Q: The target is Transporter, from Uliginosibacterium sp., and the sequence shown may be one domain of it. The structures and binding effects discussed here are plausible, but they are computed predictions, not measurements.
Target sequence: MRKTSLLLLLSAAFSTVSPVARAGRPMSTDDAGTVGHLHYQIEGWREAANNQHSTTLAPAVGLGDFEIGLEFSKTRAPEGLLMRDHALALKWAPASLSLGPVRFAAKAWHARSRESFEGERASNQENGAIAVATWTLAETISAHLNLGLARNREALRTERVANLALSWAAHPRATLFAEVLHQQYAPSTQATGLRFWAVPDQFALDLTASREAGVKGSRSIGLGFGWYGDF
Starting binder, an 81-residue minibinder: SEEEEEEKKELEEELEWLKEQYKEGRKLYEAQARALIEAAGSSSSGLSLEDIARMHAELSFQFKLFKVEIFNEAAEVRALL

The predicted pose of the binder on its target:
């Protein structure tokens, strides 16, 4: 009996397609800031993992202490698997919400995902919210924590969300990061990467790598950009 | 060669079989997920909402593993074509 047939006899495997509406590069952990009042960003990236390739575009704008973001993603596999993800997010990060070297924010999102394969379709929706803390540990080093909840419409469960990141501005044009992303009932994701500012404060290029703990073949390599400006 | 053509046919058949296994697995997952949702809406199930949520989460994780295995095996077969 082939490995695949044995797994089918075990009979229960679920896709936990959880499009987390956390627009941003280079890390998925949110920080306690917005793009800024009357500023905008456009971020995009391409990732490859599990014989699949995804492309994402994520515009956002800042209004007062709020940031409104959208995310559009498409993932394909050669065998004909197609996934589309859309998300809308609202982040609130008032500068007054701080305690010493720690700033705080909150973010909420609504996400929809659609998968198709040879005429078969599946969809899911998720709503979530996180509290965000960003701790300035040193002039060039920050730590970020996200804690919150996500509700999957397809399932009967609310899932706890916990993300942790460390970022290091090793050079005025270069930032490194490492992060762990966790959602209850799913494997943790570990990621790391580098952002290079090709044009200071305006345009950056990103290189990332990630994996899911305990999931073979989940290593992902990503290449992305960020474009930042004002109105 | 005739032997090479027969091997290619076998690999193409295996790829199609893997695709069919994915479709059947998804049908099974969806049926089991619906049954758990229906049980959560009924007091006659004898299971707590927490038990049902845990079962649904386990089913979701197992389907994720199944999906990863199917598409990784499909990639291995494709590499031989």
């Amino acid at each position: 009996m082939r490995k695949t047939s044995l797994l089918l006899l075990l009979s229960a495997a679920f896709s936990t397609v959880s499009p987390v509406a956390r627009a941003g590069r280079p890390m998925s952990t949110d920080d306690a800031g917005t793009v800024g009042h009357l500023h905008y960003q456009i971020e995009g990236w391409r990732e490859a993992a599990n014989n699949q390739h995804s492309t994402t575009l994520a515009p956002a704008v800042g209004l007062g202490d709020f940031e409104i973001g959208l995310e559009f993603s498409k993932t394909r596999a050669p065998e004909g698997l197609l996934m589309r993800d859309h998300a809308l997010a609202l982040k609130w990060a008032p500068a007054s919400l701080s305690l010493g070297p720690v700033r705080f924010a909150a973010k909420a999102w609504h996400a929809r995902s659609r998968e198709s394969f040879e005429g078969e379709r599946a969809s899911n929706q998720e709503n979530g919210a996180i509290a965000v803390a960003t701790w300035t540990l040193a002039e060039t080093i920050s730590a970020h924590l996200n804690l919150g909840l996500a509700r999957n419409r397809e399932a009967l469960r609310t899932e706890r969300v916990a993300n942790l990141a460390l970022s290091w501005a090793a050079h005025p044009r270069a930032t490194l990061f490492a992060e762990v992303l966790h959602q209850q009932y799913a494997p943790s994701t570990q990621a790391t990467g580098l952002r290079f500012w090709a044009v200071p404060d305006q345009f950056a290029l990103d290189l990332t790598a990630s994996r899911e703990a305990g999931v073979k073949g989940s290593r992902s390599i990503g290449l992305g950009f960020g474009w930042y400006g004002d109105f | 060669s005739e032997e090479e053509e027969e091997e290619k046919k076998e690999l193409e058949e295996e790829l199609e079989w893997l695709k069919e296994q994915y479709k059947e697995g998804r049908k099974l997952y969806e049926a089991q997920a619906r049954a758990l949702i229906e049980a959560a809406g009924s007091s006659s199930s004898g299971l707590s909402l927490e038990d049902i949520a845990r079962m649904h989460a386990e089913l979701s994780f197992q389907f994720k593993l199944f999906k990863v295995e199917i598409f990784n095996e499909a990639a291995e077969v494709r590499a031989l074509l």
Step 1 is Y29R, in the binder's helix 1. If that variant were built, would it beat the baseline, which at this point is the starting design?

A: Probably not; it is predicted to fall short, so Tyr29 stays. In the baseline, Tyr29 lies against the target's Phe14 and hydrogen-bonds to its Glu154. With arginine, the model finds no pose it can trust. A likely reason is the loss of the aromatic ring that rested on Phe14.

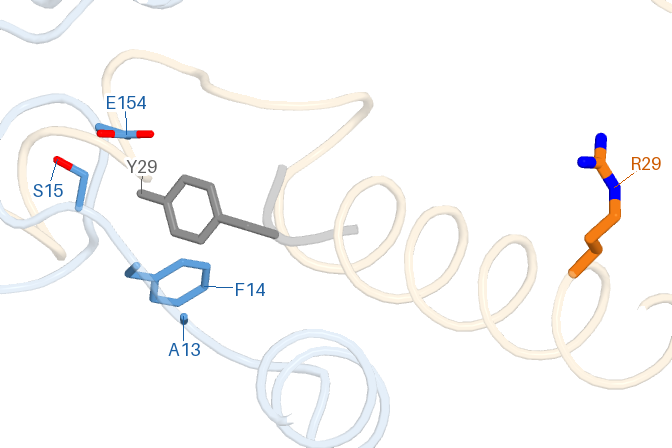
Y29R laid onto the earlier design's pose, with the old side chain gray, the new one orange, and target residues Ala13, Phe14, Ser15 and Glu154 blue. The close-ups each come from a single predicted structure, whose polar contacts are dashed; the text counts only contacts that most of the models share.

Q: Step 2 is K23S, also in helix 1. What's the binding verdict?

A: Unfavorable: weaker binding is predicted, and the baseline keeps Lys23. That lysine forms a salt bridge with the target's Glu118 and lies against Phe117 and Glu120. Serine is short and uncharged, so it cannot replace the charge pairing, which probably explains the loss. The variant's pose is too uncertain to read new contacts from.

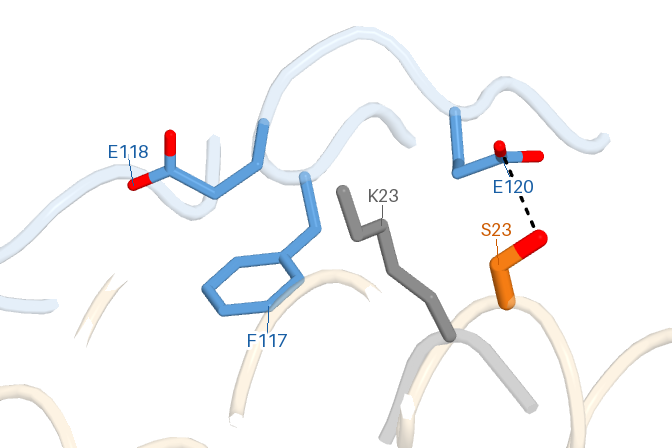
Close-up of K23S with target residues Phe117, Glu118 and Glu120.

Q: Step 3 moves to helix 2 with F71V. Does it reduce how well the binder holds onto the target?

A: Yes, the hold is expected to weaken, and Phe71 remains. In the baseline its ring covers the target's Glu79, Leu81 and Phe117. Valine is still greasy but smaller and not aromatic, so it probably fills that patch less well. No reliable pose emerges for the variant.

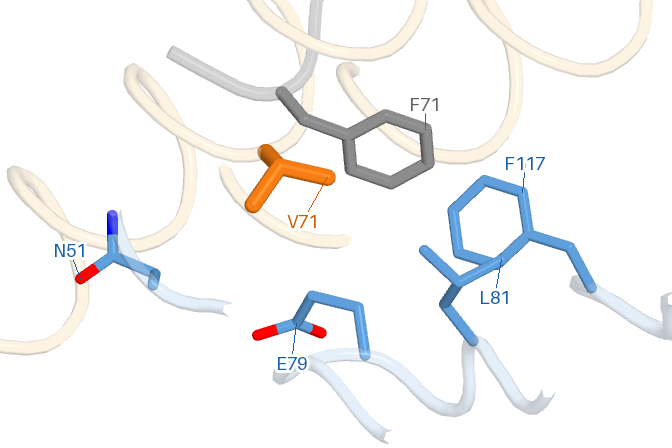
Close-up of F71V with target residues Asn51, Glu79, Leu81 and Phe117.

Q: Step 4 is S60E, in helix 2. Is the variant a stronger or weaker binder than the baseline?

A: Stronger, by prediction, so S60E is carried forward. Ser60 sits against the target's Phe14, and its backbone hydrogen-bonds to Phe14 and Ser15. Glu60 keeps the backbone bond to Phe14 and adds a salt bridge with the target's Arg157, although the like-charged Glu159 is also close. Elsewhere, the binder's Phe61 now reaches Val215, and its Asn72 hydrogen-bonds to Asn51. The added contacts plausibly help, but the model doesn't show which of them matters.

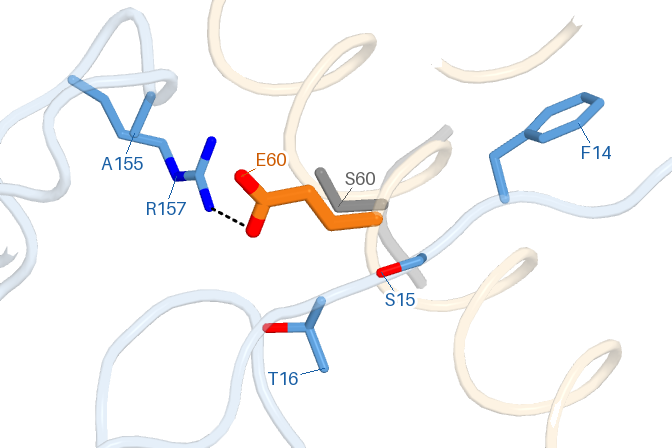
Close-up of S60E with target residues Phe14, Ser15, Thr16, Ala155 and Arg157.

Q: Step 5 changes the same position again, with E60N. What is the expected outcome relative to the new baseline?

A: Likely comparable, so Glu60 stays. Asparagine is polar but uncharged. The backbone bond to the target's Phe14 survives, while the salt bridge with Arg157 goes, as does the nearness to Glu159. The binder's His56 also loses its hydrogen bond to Arg157 and rests on Glu154 instead. Losing an attraction and a repulsion together may roughly cancel out.

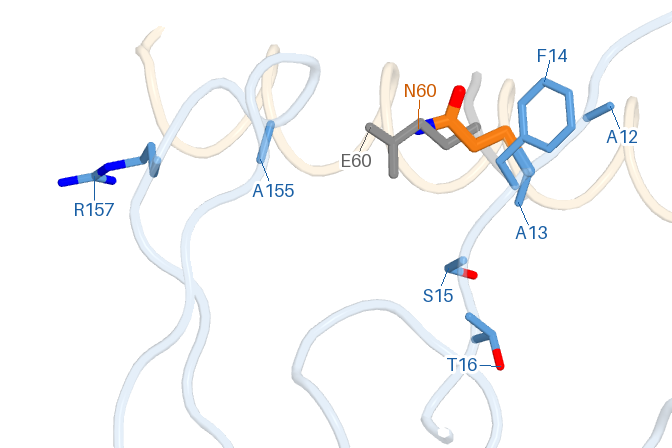
Close-up of E60N with target residues Ala12, Ala13, Phe14, Ser15, Thr16, Ala155 and Arg157.

Q: Step 6 is R26H, in helix 1. Could it boost the binder's avidity for the target?

A: No, it is predicted to weaken binding, and Arg26 is kept. Arg26 forms a salt bridge with the target's Glu115; His26 has only a marginal contact with Ala122. Histidine is mostly uncharged at neutral pH, so the lost charge pairing is the likely cause. Other contacts move too: the binder's Phe71 leaves Phe117 for Ala77, Ala40 leaves Leu156, and Ala75 leaves Pro78, while Lys64 gains Val215.

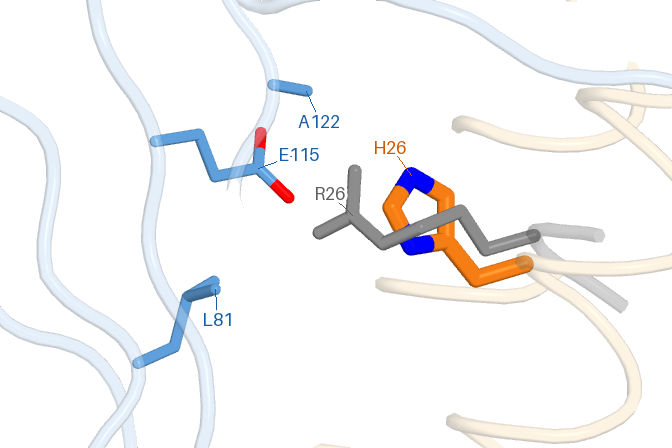
Close-up of R26H with target residues Leu81, Glu115 and Ala122.

Q: Step 7 is E73D, in helix 2. If built, would it beat the baseline?

A: Probably not; the two are predicted to be even, and Glu73 stays. Glu73 only grazes the target's Leu6, and Asp73 has no lasting contact at all. The mutation keeps the negative charge and shortens the side chain, so a small effect is unsurprising at such a lightly used position. The pose does shift, and the binder's Ala40 loses Leu156.

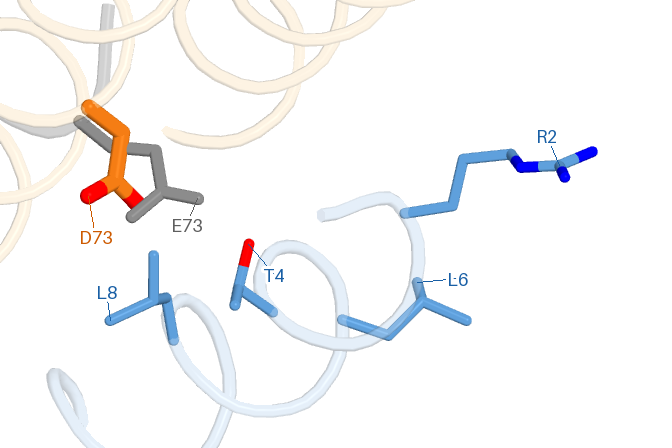
Close-up of E73D with target residues Arg2, Thr4, Leu6 and Leu8.

Q: Step 8 is R78P, near the end of helix 2. What's the binding verdict?

A: Unfavorable: much weaker binding is predicted, and Arg78 stays. Arg78 forms a salt bridge with the target's Glu79. Proline carries no charge to answer that glutamate, which probably accounts for at least part of the drop. The model offers no dependable pose for the variant.

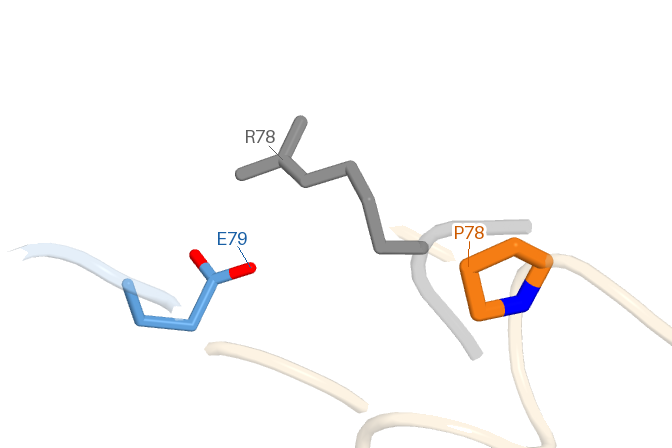
R78P laid onto the earlier design's pose, with target residue Glu79.

Q: Step 9 is H56W, in helix 2. Does it reduce the binder's hold on the target?

A: Yes, and the predicted reduction is large, so His56 remains. His56 lies against the target's Leu156 and hydrogen-bonds to Arg157. Tryptophan is aromatic too but far bulkier, and it may simply be too big for this spot. That remains a guess, because the variant's modelled placement can't be relied on.

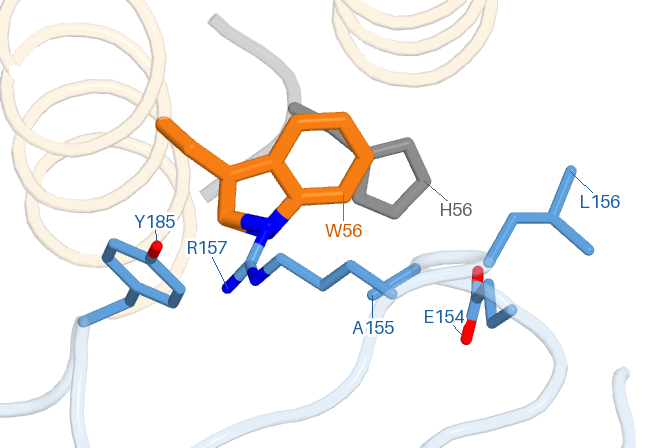
Close-up of H56W with target residues Glu154, Ala155, Leu156, Arg157 and Tyr185.

Q: Step 10 returns to position 60 with E60V. Is that a stronger or weaker binder than the baseline?

A: Neither; it is predicted to be about on par, and Glu60 stays. Valine gives up the salt bridge with the target's Arg157 and sits on Ala13 and Phe14 instead, in a shifted pose. Greasy contact may be making up for the lost charge pairing.

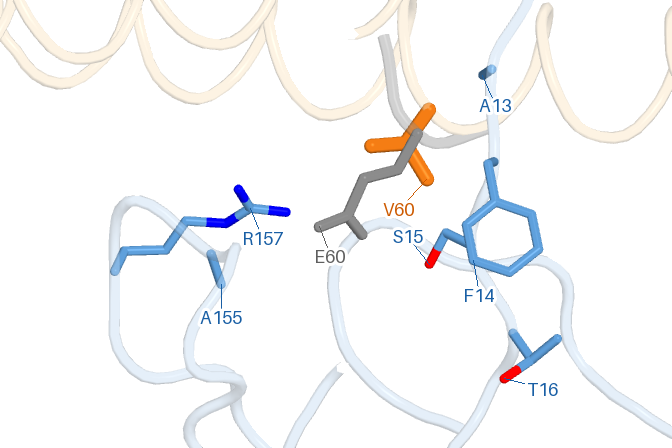
Close-up of E60V with target residues Ala13, Phe14, Ser15, Thr16, Ala155 and Arg157.

Q: Step 11 tries H56L. What is the expected binding outcome relative to the baseline?

A: Likely impaired, and by a wide margin, so His56 stays again. Leucine could in principle still touch the target's Leu156, but it is nonpolar and cannot hydrogen-bond to Arg157 through its side chain. Lost polarity is a reasonable explanation, though an unproven one, since the model reaches no firm pose.

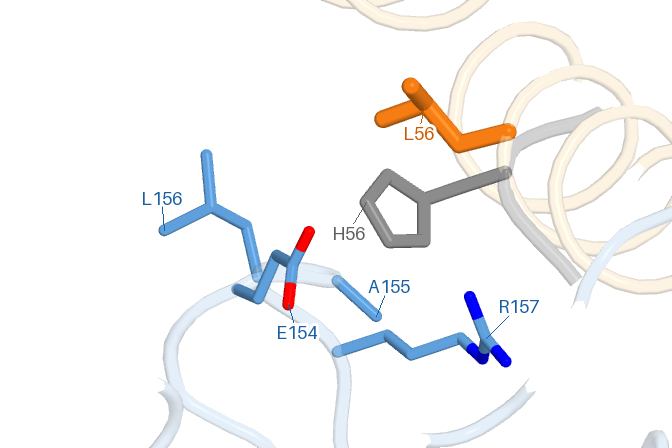
Close-up of H56L with target residues Glu154, Ala155, Leu156 and Arg157.

Q: Step 12 is F61E, in helix 2. Could it boost avidity?

A: No, the prediction is for severely weakened binding, and Phe61 is retained. Phe61 rests on the target's Pro187 and Val215, both nonpolar. Glutamate puts a negative charge where a greasy ring had been, probably a poor match for those neighbors. The model gives no believable pose for the variant.

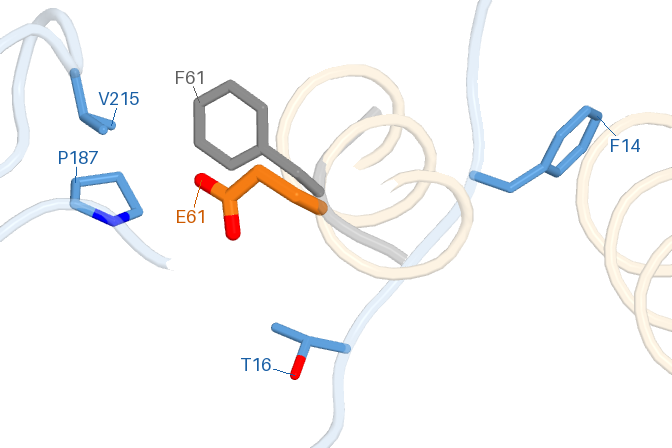
F61E laid onto the earlier design's pose, with target residues Phe14, Thr16, Pro187 and Val215.

Q: Step 13 is K64R, in helix 2. If built, would it beat the baseline?

A: Most likely, yes, according to the prediction, and K64R joins S60E in the baseline. Lys64 forms a salt bridge with the target's Glu212, and so does Arg64. The positive charge is preserved, but the listed contacts are the same and don't explain the gain.

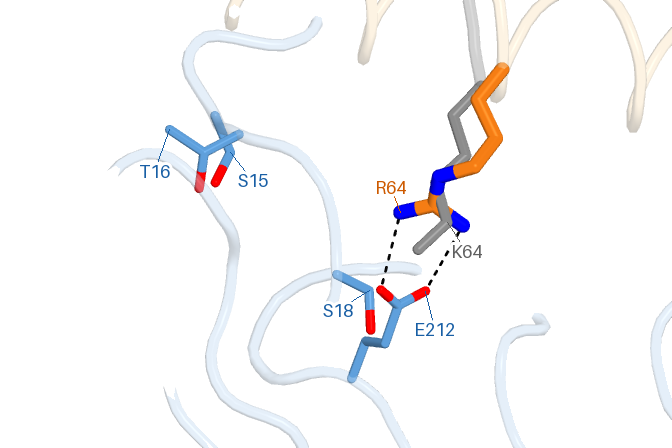
Close-up of K64R with target residues Ser15, Thr16, Ser18 and Glu212.

Q: Step 14 is E58L, in helix 2. What's the binding verdict?

A: Unfavorable: far weaker binding is predicted, and Glu58 stays. That is a big effect for a residue that only brushes the target's Ala13 and Ser15. The mutation swaps a charged side chain for a greasy one, but the contacts don't explain so large a loss, and the variant has no pose worth interpreting.

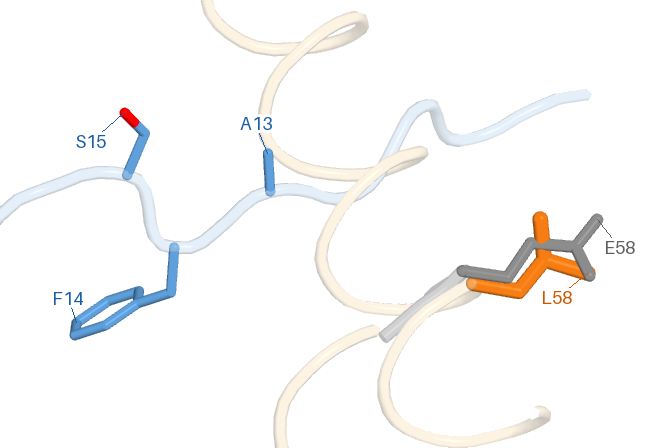
Close-up of E58L with target residues Ala13, Phe14 and Ser15.

Q: Step 15 is A40K, in helix 1. Does it reduce the binder's hold on the target?

A: No, the hold is predicted to become firmer, and A40K is carried forward. Ala40 has no lasting contact in the baseline. The Lys40 side chain hydrogen-bonds to the backbone of the target's Ala155 and Leu156, which its length and polarity plausibly make possible. The pose also shifts, and the binder's Glu50 gains contact and a hydrogen bond with Tyr185, so the benefit may not come from Lys40's own contacts alone.

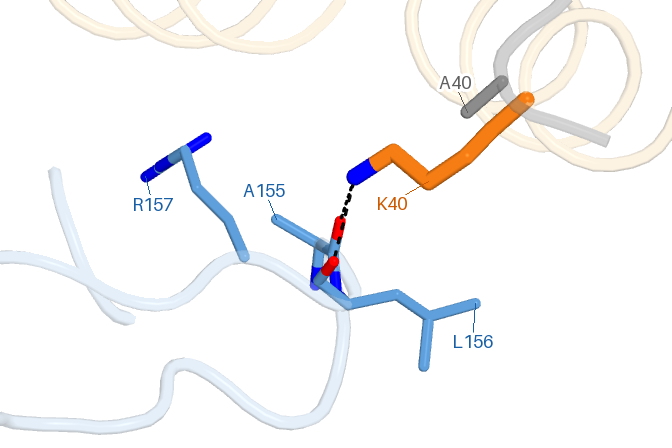
Close-up of A40K with target residues Ala155, Leu156 and Arg157.

Q: Step 16 is E60K. Is it a stronger or weaker binder than the baseline?

A: Weaker, and by a lot in the prediction, so Glu60 stays. Glu60 pairs with the target's Arg157, whereas Lys60 has the same charge as that arginine and makes only slight contact with Asn152 and Glu154. Repulsion is the likely problem. The pose shifts as well: the binder's Lys40 loses its bond to the backbone of Ala155 and comes near the like-charged Arg151, though it now rests on Leu156. His56 leaves Ala155 but hydrogen-bonds to the backbone of Glu154.

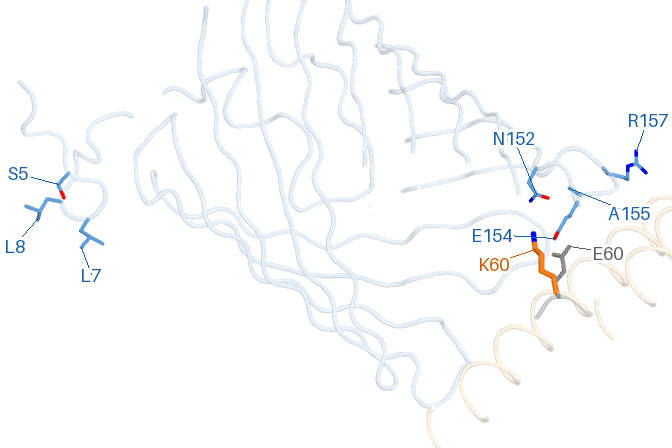
Close-up of E60K with target residues Ser5, Leu7, Leu8, Asn152, Glu154, Ala155 and Arg157.

Q: Which design is best overall?

A: The one from step 15, which carries S60E + K64R + A40K. It is predicted to bind far better than the starting design, with a confidently modelled interface.
Final binder: SEEEEEEKKELEEELEWLKEQYKEGRKLYEAQARALIEAKGSSSSGLSLEDIARMHAELEFQFRLFKVEIFNEAAEVRALL

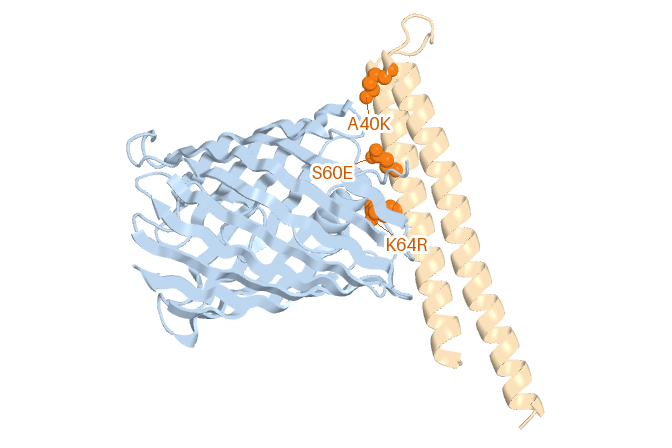
The whole final complex, with the target pale blue, the binder pale orange, and the side chains that differ from the start as orange spheres.

Q: What does this target want from a binder?

A: Above all, the predictions favor positive charge facing its acidic residues. In the final model, binder Lys19 and Lys23 pair with Glu118, Arg26 and Lys67 with Glu115, Arg78 with Glu79, and Arg64 with Glu212. Replacing Lys23, Arg26 or Arg78 with the residues tried is predicted to hurt; Lys19 and Lys67 are untested. At position 64, arginine is favored over lysine.

Greasy patches want aromatic rings: Phe71 over Leu81 and Phe117, and Phe61 over Pro187 and Val215. Valine at 71 and glutamate at 61 both look harmful. Tyr29 is also better kept than changed to arginine.

Near Arg157, position 60 is tolerant: glutamate, asparagine and valine come out about level, and glutamate is predicted to beat the original serine. Lysine is the one to avoid. At position 40, a lysine that can reach the target's backbone is favored over alanine. His56 is best left alone, since both a bulkier and a greasier replacement look very costly. So is Glu58, for reasons the contacts don't reveal. Position 73 accepts glutamate or aspartate equally, so it offers little to gain from that swap.